The target was ClpS from Cytophagia, an adaptor of the bacterial Clp protease system; the sequence used may represent just one domain.

Target sequence: MRLSYKEQESVDVLEEVVEEDLCDLVVFNDDVNTFEHVINILMKVCKHSAEQAEQCTLLIHYKGKCTVKHGSFTELRPMCESILDAGITATVM

The starting design was an 85-residue minibinder: MTHFQLLMWLISKLKTADYEEAAEIVEDMKEVLEDPEIRPTRAEWEELLRSLREAAAKAPEELKPLYEDIIRAVGESMEYRLRNQ

A model of the two together, with the target as the first chain:
């Protein structure tokens, strides 16, 4: 893309790469939390449907972890903090 | 989450299931019981049986054979797993 972008109000042709802020919210398994608790937190915090939350929770159990949301760090950080406050191990990566 | 907690969750779903859903849940529970990684403690095995028997007592008559089937499977798994520890 070239500087001519400015002349066609072409700042509109130079779209910023939006993926540089793309992160994954990952939840990890532990042997403390119940299925019901993890499912409820995923529905409340990540806005999962019941089916999506159940599927992710099974993956957390069987695979040790699951990416439960994609998004910017700014969006995911407060979600991650809420999950951690609920006693579930999570990180943004 | 442990295999015990998965089985407890499946029992909770079983309590509100119709026959077809209950039959699927029972088959899922049997698959969990066959997982070589399963390691409930004796107390956890006993809690699974207690919860299933309590649910069976309250279940519709048409579902009671499904409960009897999974109670037998859990009891057999418990005996096998505790003997081979």
């Amino acid at each position: 893309m070239r500087l001519s972008y400015k002349e066609q109000e072409s700042v509109d042709v130079l779209e910023e790469v939006v993926e540089e802020d793309l992160c994954d919210l990952v939840v990890f398994n532990d042997d403390v939390n119940t299925f019901e608790h993890v499912i409820n937190i995923l529905m409340k915090v990540c806005k999962h449907s019941a089916e999506q939350a159940e599927q992710c929770t099974l993956l957390i159990h069987y695979k040790g972890k699951c990416t439960v949301k994609h998004g910017s760090f700014t969006e995911l950080r407060p979600m991650c903090e809420s999950i951690l406050d609920a006693g579930i191990t999570a990180t943004v990566m | 989450m442990t295999h015990f907690q998965l089985l407890m969750w499946l029992i909770s779903k079983l309590k509100t299931a119709d026959y077809e859903e209950a039959a699927e849940i029972v088959e899922d529970m049997k698959e969990v019981l066959e997982d070589p990684e399963i390691r409930p403690t004796r107390a956890e095995w006993e809690e699974l049986l207690r919860s299933l028997r309590e649910a069976a007592a309250k279940a519709p008559e048409e579902l009671k054979p499904l409960y009897e089937d999974i109670i037998r499977a859990v009891g057999e798994s418990m005996e096998y797993r505790l003997r081979n520890q």

The site on the target comprised a loop running from Asn29 to Thr34 and two helical stretches, one bearing Phe35, Glu36, Val38 and Ile39, the other Glu54, Thr57, Leu58, Ile60, His61 and Tyr62. It mixed nonpolar and aromatic surface with several acidic side chains. The binder met it with its N-terminal loop and first helix. All structures and effects described here were computed, and none was measured in an experiment.

## Mutant 1: L6K

Leu6, in the binder's first helix, lay against the target's Phe35 and Tyr62. Swapping it for lysine gave a large predicted loss, and the starting design remained the current lead. The mutant could not be placed reliably on the target. A charged amine was probably a poor substitute for a nonpolar side chain beside two aromatic rings.

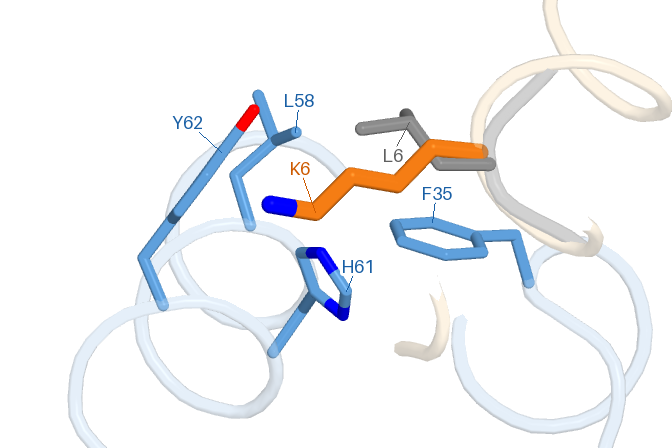
The L6K swap, overlaid on the earlier design's pose near target Phe35, Leu58, His61 and Tyr62, with the old side chain gray, the new one orange and target residues blue. Throughout, dashed lines are the polar contacts of just the one model drawn; the text follows the consensus of the predictions, so the two can differ.

## Mutant 2: W9F

One helical turn along, the binder's Trp9 touched target Phe35, Ile39 and Glu54. Replacing it with phenylalanine was predicted to be harmful, and the swap was dropped. The new ring kept all three partners and added Glu36, so the list of contacts did not explain the loss. Perhaps the smaller ring covered this surface less fully than the indole.

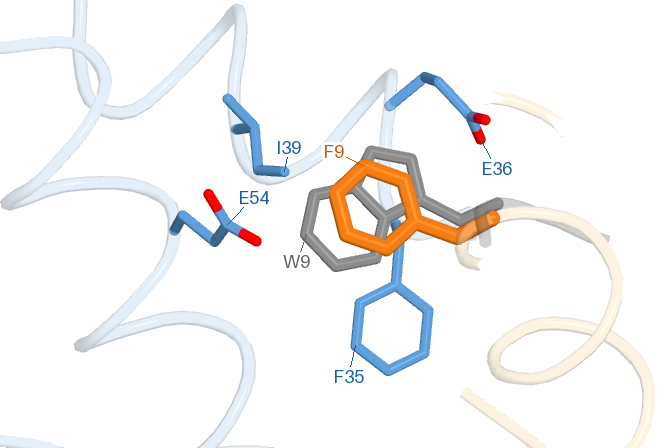
W9F beside target Phe35, Glu36, Ile39 and Glu54.

## Mutant 3: M1P

Proline replaced the binder's N-terminal Met1, whose backbone had hydrogen-bonded to target Asn29, Asp30 and His61. The methionine had also touched Thr34, Phe35, Val38, Thr57, Ile60 and His61. Predicted affinity increased, and this mutant became the current lead.

Pro1 nestled against target Asn33, Thr34, Phe35 and Val38, keeping only the hydrogen bond to His61. The binder's Gln5 also lost its bond to the target's Asn33 backbone. Since contacts were given up, the gain may have come from the rigid, nonpolar ring holding the terminus in a suitable shape.

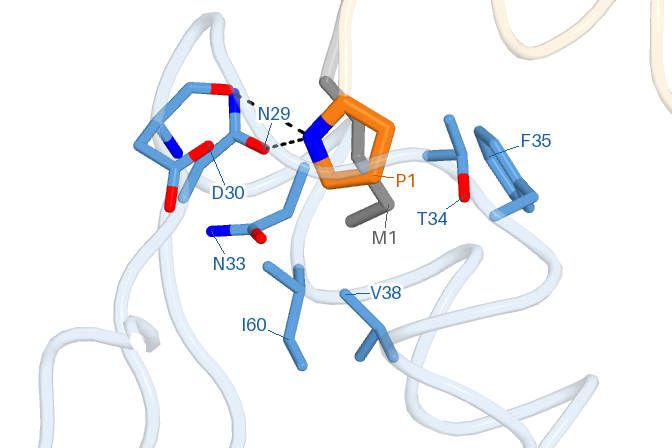
M1P among target Asn29, Asp30, Asn33, Thr34, Phe35, Val38 and Ile60.

## Mutant 4: H3E

The binder's His3, early in the first helix, rested against target His61 and was swapped for glutamate. The predicted effect was strongly negative, so His3 stayed. Glu3 still reached His61, but the binder's Pro1 lost touch with target Asn33. Extra negative charge may have been unwelcome at a site already carrying Asp30 and Asp31, and the ring against His61 was gone too.

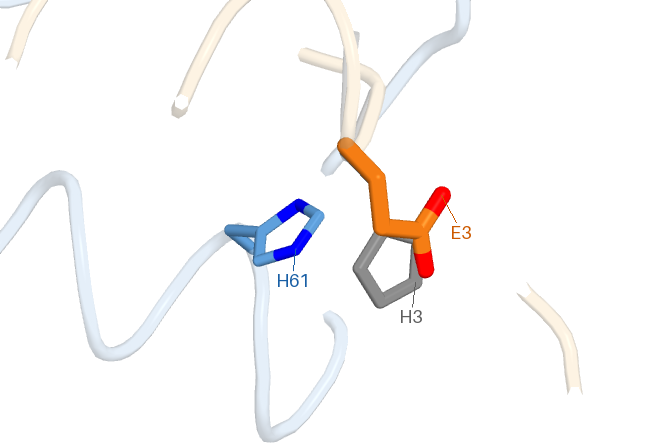
H3E next to target His61.

## Mutant 5: W9F

The phenylalanine swap was repeated with Pro1 in place, the binder's Trp9 still contacting target Phe35, Ile39 and Glu54. It was predicted to impair binding and was not kept. As before, Phe9 met those residues plus Glu36, suggesting that ring size mattered more than the number of neighbors.

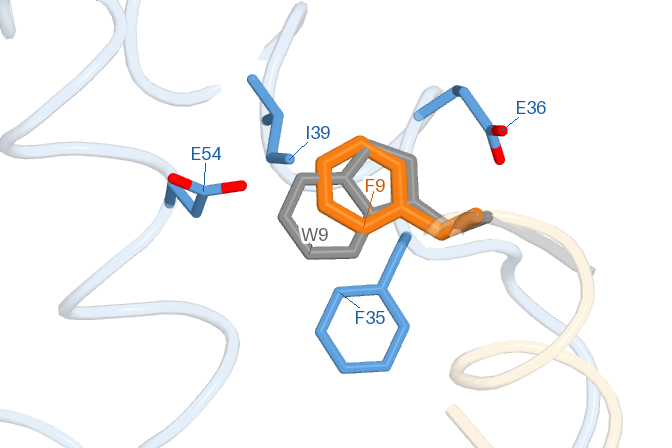
W9F with target Phe35, Glu36, Ile39 and Glu54.

## Mutant 6: K13D

Farther along the binder's helix, Lys13 formed a salt bridge with target Glu54. With aspartate there, predicted affinity decreased sharply, and the current lead stood. No dependable bound arrangement emerged. The swap removed the bridging amine and introduced an acid near another acid, which plausibly turned attraction into repulsion.

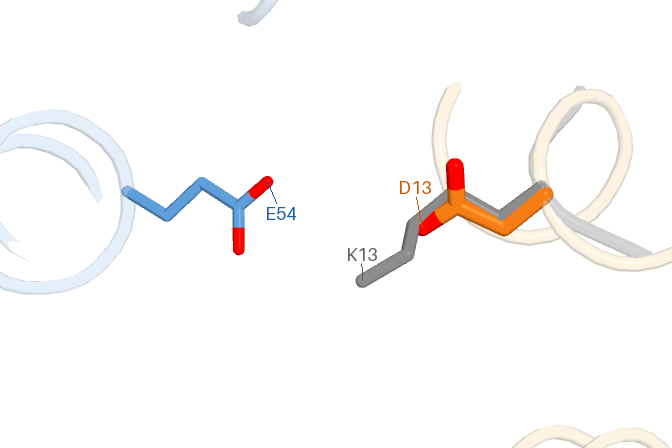
K13D near target Glu54, superimposed on the earlier design's pose.

## Mutant 7: L6V

Valine took the place of the binder's Leu6, the neighbor of target Phe35 and Tyr62. This was predicted to be very harmful and was discarded. The mutant's position on the target was uncertain. Nonpolar character alone was evidently insufficient: valine is shorter and branches close to the backbone, so it may have failed to span the two rings.

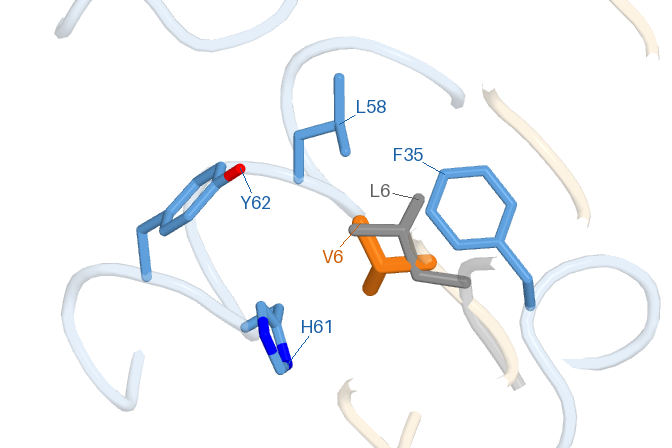
L6V with target Phe35, Leu58, His61 and Tyr62.

## Mutant 8: K13R

The binder's Lys13, salt-bridged to target Glu54, was swapped for arginine. The result was a predicted loss, and lysine was retained. Despite its positive charge, Arg13 made no consistent contact with the target. Its longer side chain and broad guanidinium group may have fitted the local geometry less well.

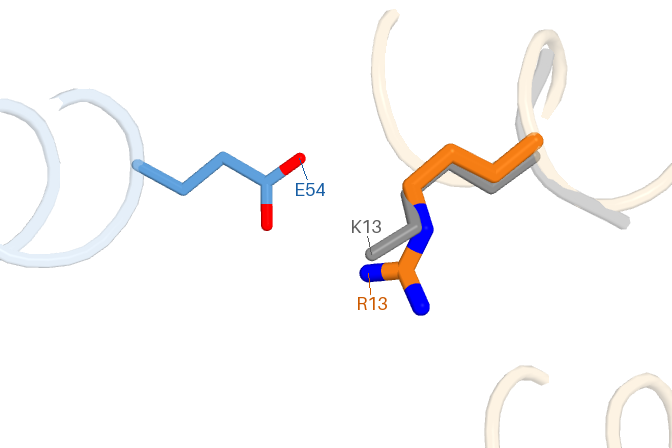
K13R near target Glu54.

## Mutant 9: P1D

The binder's Pro1 sat against target Asn33, Thr34, Phe35 and Val38, with a backbone hydrogen bond to His61. Changing it to aspartate was predicted to impair binding severely, so proline stayed. The complex could not be modelled with confidence. A carboxylate likely suited neither the nonpolar Phe35 and Val38 nor the nearby acidic loop.

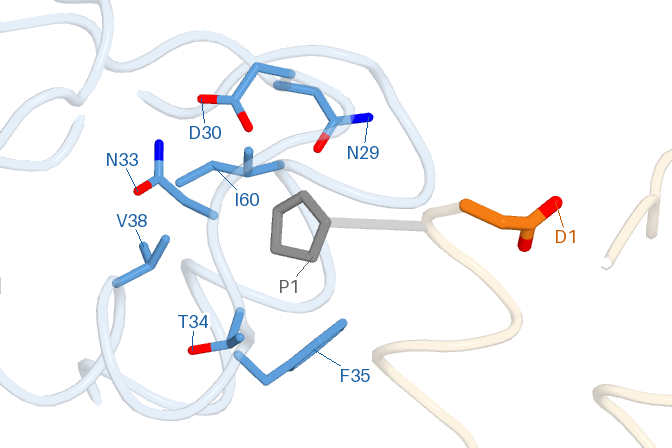
P1D laid onto the earlier design's pose, among target Asn29, Asp30, Asn33, Thr34, Phe35, Val38 and Ile60.

## Mutant 10: Q5H

In the current lead, Gln5 of the binder's helix hydrogen-bonded to the backbone of target Val32 and touched Thr34. Histidine in its place brought a predicted gain, and the mutant carrying both M1P and Q5H became the current lead.

His5 lay along target Val32, Asn33 and Thr34 and hydrogen-bonded to the Asn33 backbone. An imidazole offers a flat face as well as polar nitrogens, which probably let it cover more of the loop while still engaging the main chain.

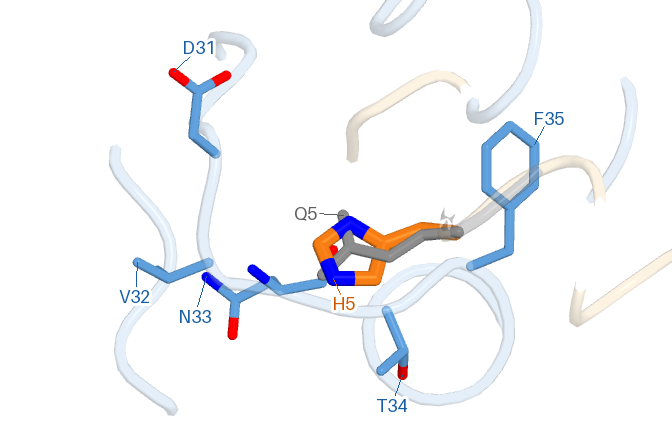
Q5H beside target Asp31, Val32, Asn33, Thr34 and Phe35.

## Mutant 11: T2N

Thr2, in the binder's terminal loop, leaned on target Asp31 and was swapped for asparagine. This was predicted to be harmless but no improvement, and the current lead was unchanged. Asn2 kept the contact and added a hydrogen bond to Asp31. Such a bond may earn little when water could satisfy both partners equally well.

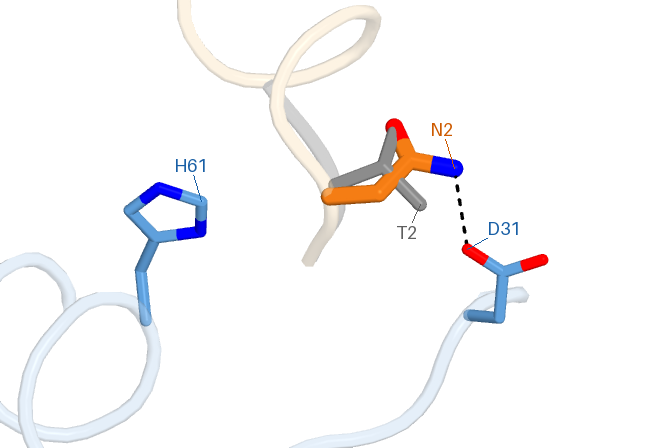
T2N with target Asp31 and His61.

## Mutant 12: K13R

Arginine was tried again at binder position 13, where Lys13 now only grazed target Glu54. The predicted effect was strongly negative, and the swap was rejected. This time the model gave no trustworthy placement. So faint a contact did not account for so large a loss; lysine may have mattered in some way the contacts did not reveal.

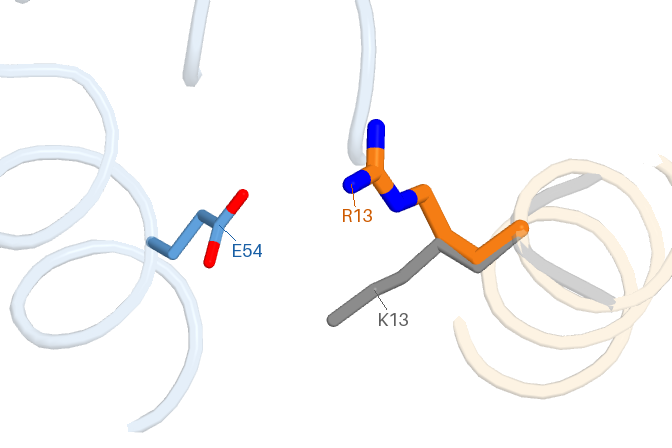
K13R overlaid on the earlier design's pose, near target Glu54.

## Mutant 13: L6I

The binder's Leu6, still against target Phe35 and Tyr62, was exchanged for its isomer isoleucine. Predicted affinity decreased steeply, so leucine remained. Ile6 kept Phe35 but touched His61 instead of Tyr62. Elsewhere, the binder's His3 gained a hydrogen bond to target His61, while Pro1 lost contact with Asn33. With side-chain volume conserved, shape was the likely cause, since isoleucine, like valine, branches next to the backbone.

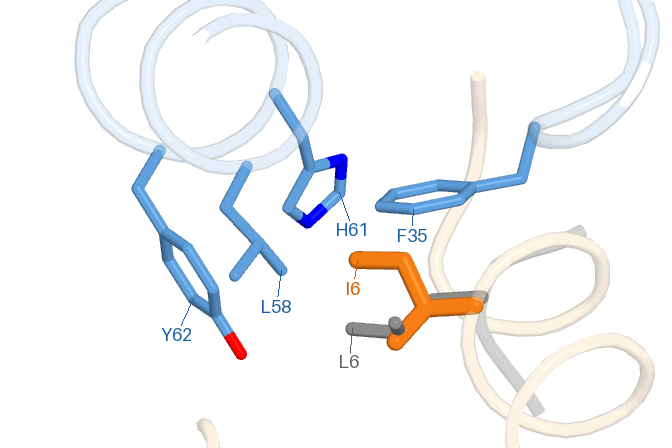
L6I among target Phe35, Leu58, His61 and Tyr62.

## Mutant 14: T2S

Serine replaced the binder's Thr2, whose only target partner was Asp31. The predicted effect was neutral, and threonine was kept. Ser2 still met Asp31, and the binder's Pro1 picked up a contact with target Thr57. The threonine methyl group apparently contributed little.

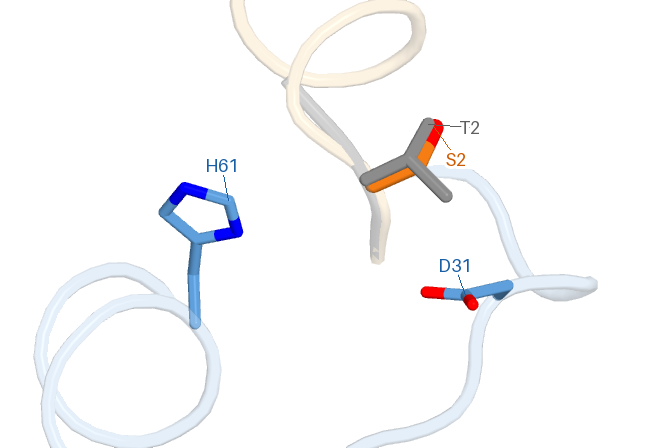
T2S with target Asp31 and His61.

## Mutant 15: W9F

In the current lead, the binder's Trp9 touched target Phe35, Glu36, Ile39 and Glu54. Swapping it for phenylalanine here produced a large predicted loss, and tryptophan stayed. No convincing complex was obtained. The result again pointed to a need for the broader indole, though the contacts did not show why the penalty was greater in this background.

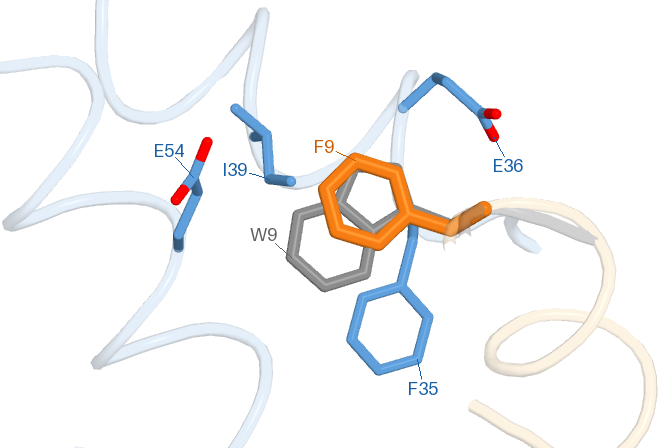
W9F superimposed on the earlier design's pose, with target Phe35, Glu36, Ile39 and Glu54.

## Mutant 16: P1S

Serine was substituted for the binder's Pro1, which contacted target Asn33, Thr34, Phe35 and Val38 and hydrogen-bonded to His61. The swap was predicted to be very harmful and was set aside. The mutant had no well-defined position on the target. Serine's side chain is uncharged, so repulsion could not be the whole story at this position. Both polar replacements lacked the nonpolar surface that methionine and proline supplied.

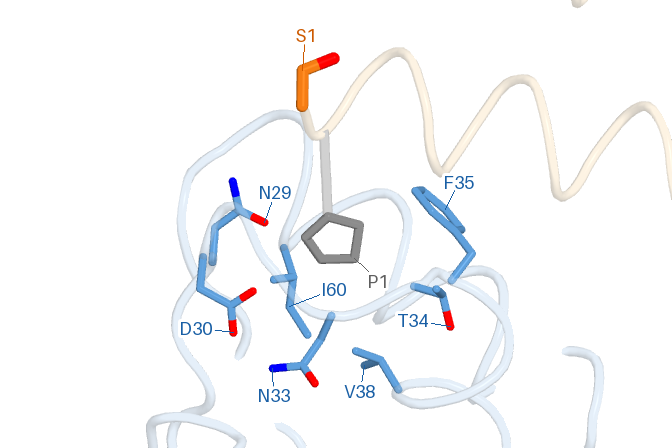
P1S laid onto the earlier design's pose, among target Asn29, Asp30, Asn33, Thr34, Phe35, Val38 and Ile60.

## Mutant 17: L6K

Lysine was tried at binder position 6 with Pro1 and His5 present, again replacing the leucine that touched target Phe35 and Tyr62. It was predicted to impair binding greatly, and the current lead held. This time a complex was modelled: Lys6 touched Phe35, Leu58 and Tyr62 and hydrogen-bonded to Tyr62, while the binder's His5 lost its bond to the target's Asn33 backbone. The new contacts probably could not repay the cost of partly burying a charge and losing leucine's fit.

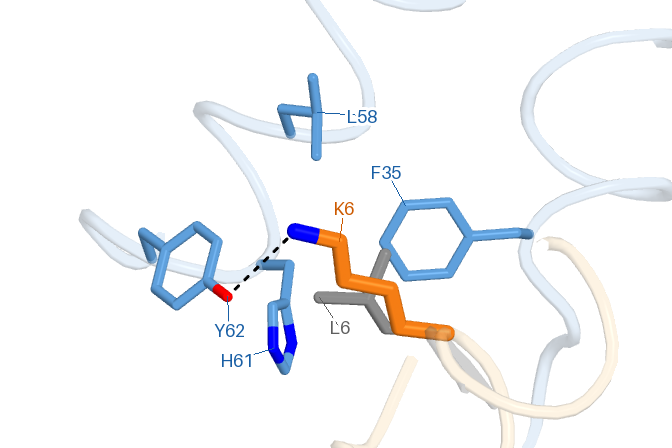
L6K among target Phe35, Leu58, His61 and Tyr62.

## What the target wants from a binder

The best design was mutant 10, carrying M1P and Q5H. Its predicted binding was far better than that of the start, and its interface was modelled with confidence.

Final sequence: PTHFHLLMWLISKLKTADYEEAAEIVEDMKEVLEDPEIRPTRAEWEELLRSLREAAAKAPEELKPLYEDIIRAVGESMEYRLRNQ

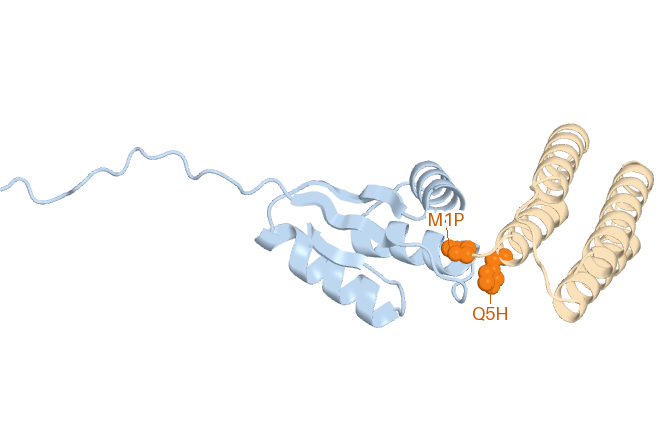
The whole final complex, with the target pale blue, the binder pale orange and the side chains that differ from the start as orange spheres.

The predictions favored a nonpolar core around target Phe35, supplied by binder positions 1, 6 and 9. Position 1 did best with compact, rigid proline beside target Val38, its backbone bonded to His61. Position 6 needed leucine's particular shape against Phe35 and Tyr62, and position 9 needed tryptophan's broad ring across Phe35, Glu36, Ile39 and Glu54.

Around that core, the predictions favored histidine at binder position 5, lying along the target's loop and bonding to the Asn33 backbone. Histidine was also preferred to glutamate at position 3, against target His61. Lysine was the best residue tried at position 13, although its contact with target Glu54 had faded in the final design. Position 2 accepted threonine, serine or asparagine about equally.

The predictions disfavored acids at binder positions 1, 3 and 13, serine at 1 and lysine at 6. Even conservative swaps were costly: valine or isoleucine at 6, phenylalanine at 9 and arginine at 13. In these models, a well-fitting side chain appeared to count for more than an extra contact or hydrogen bond.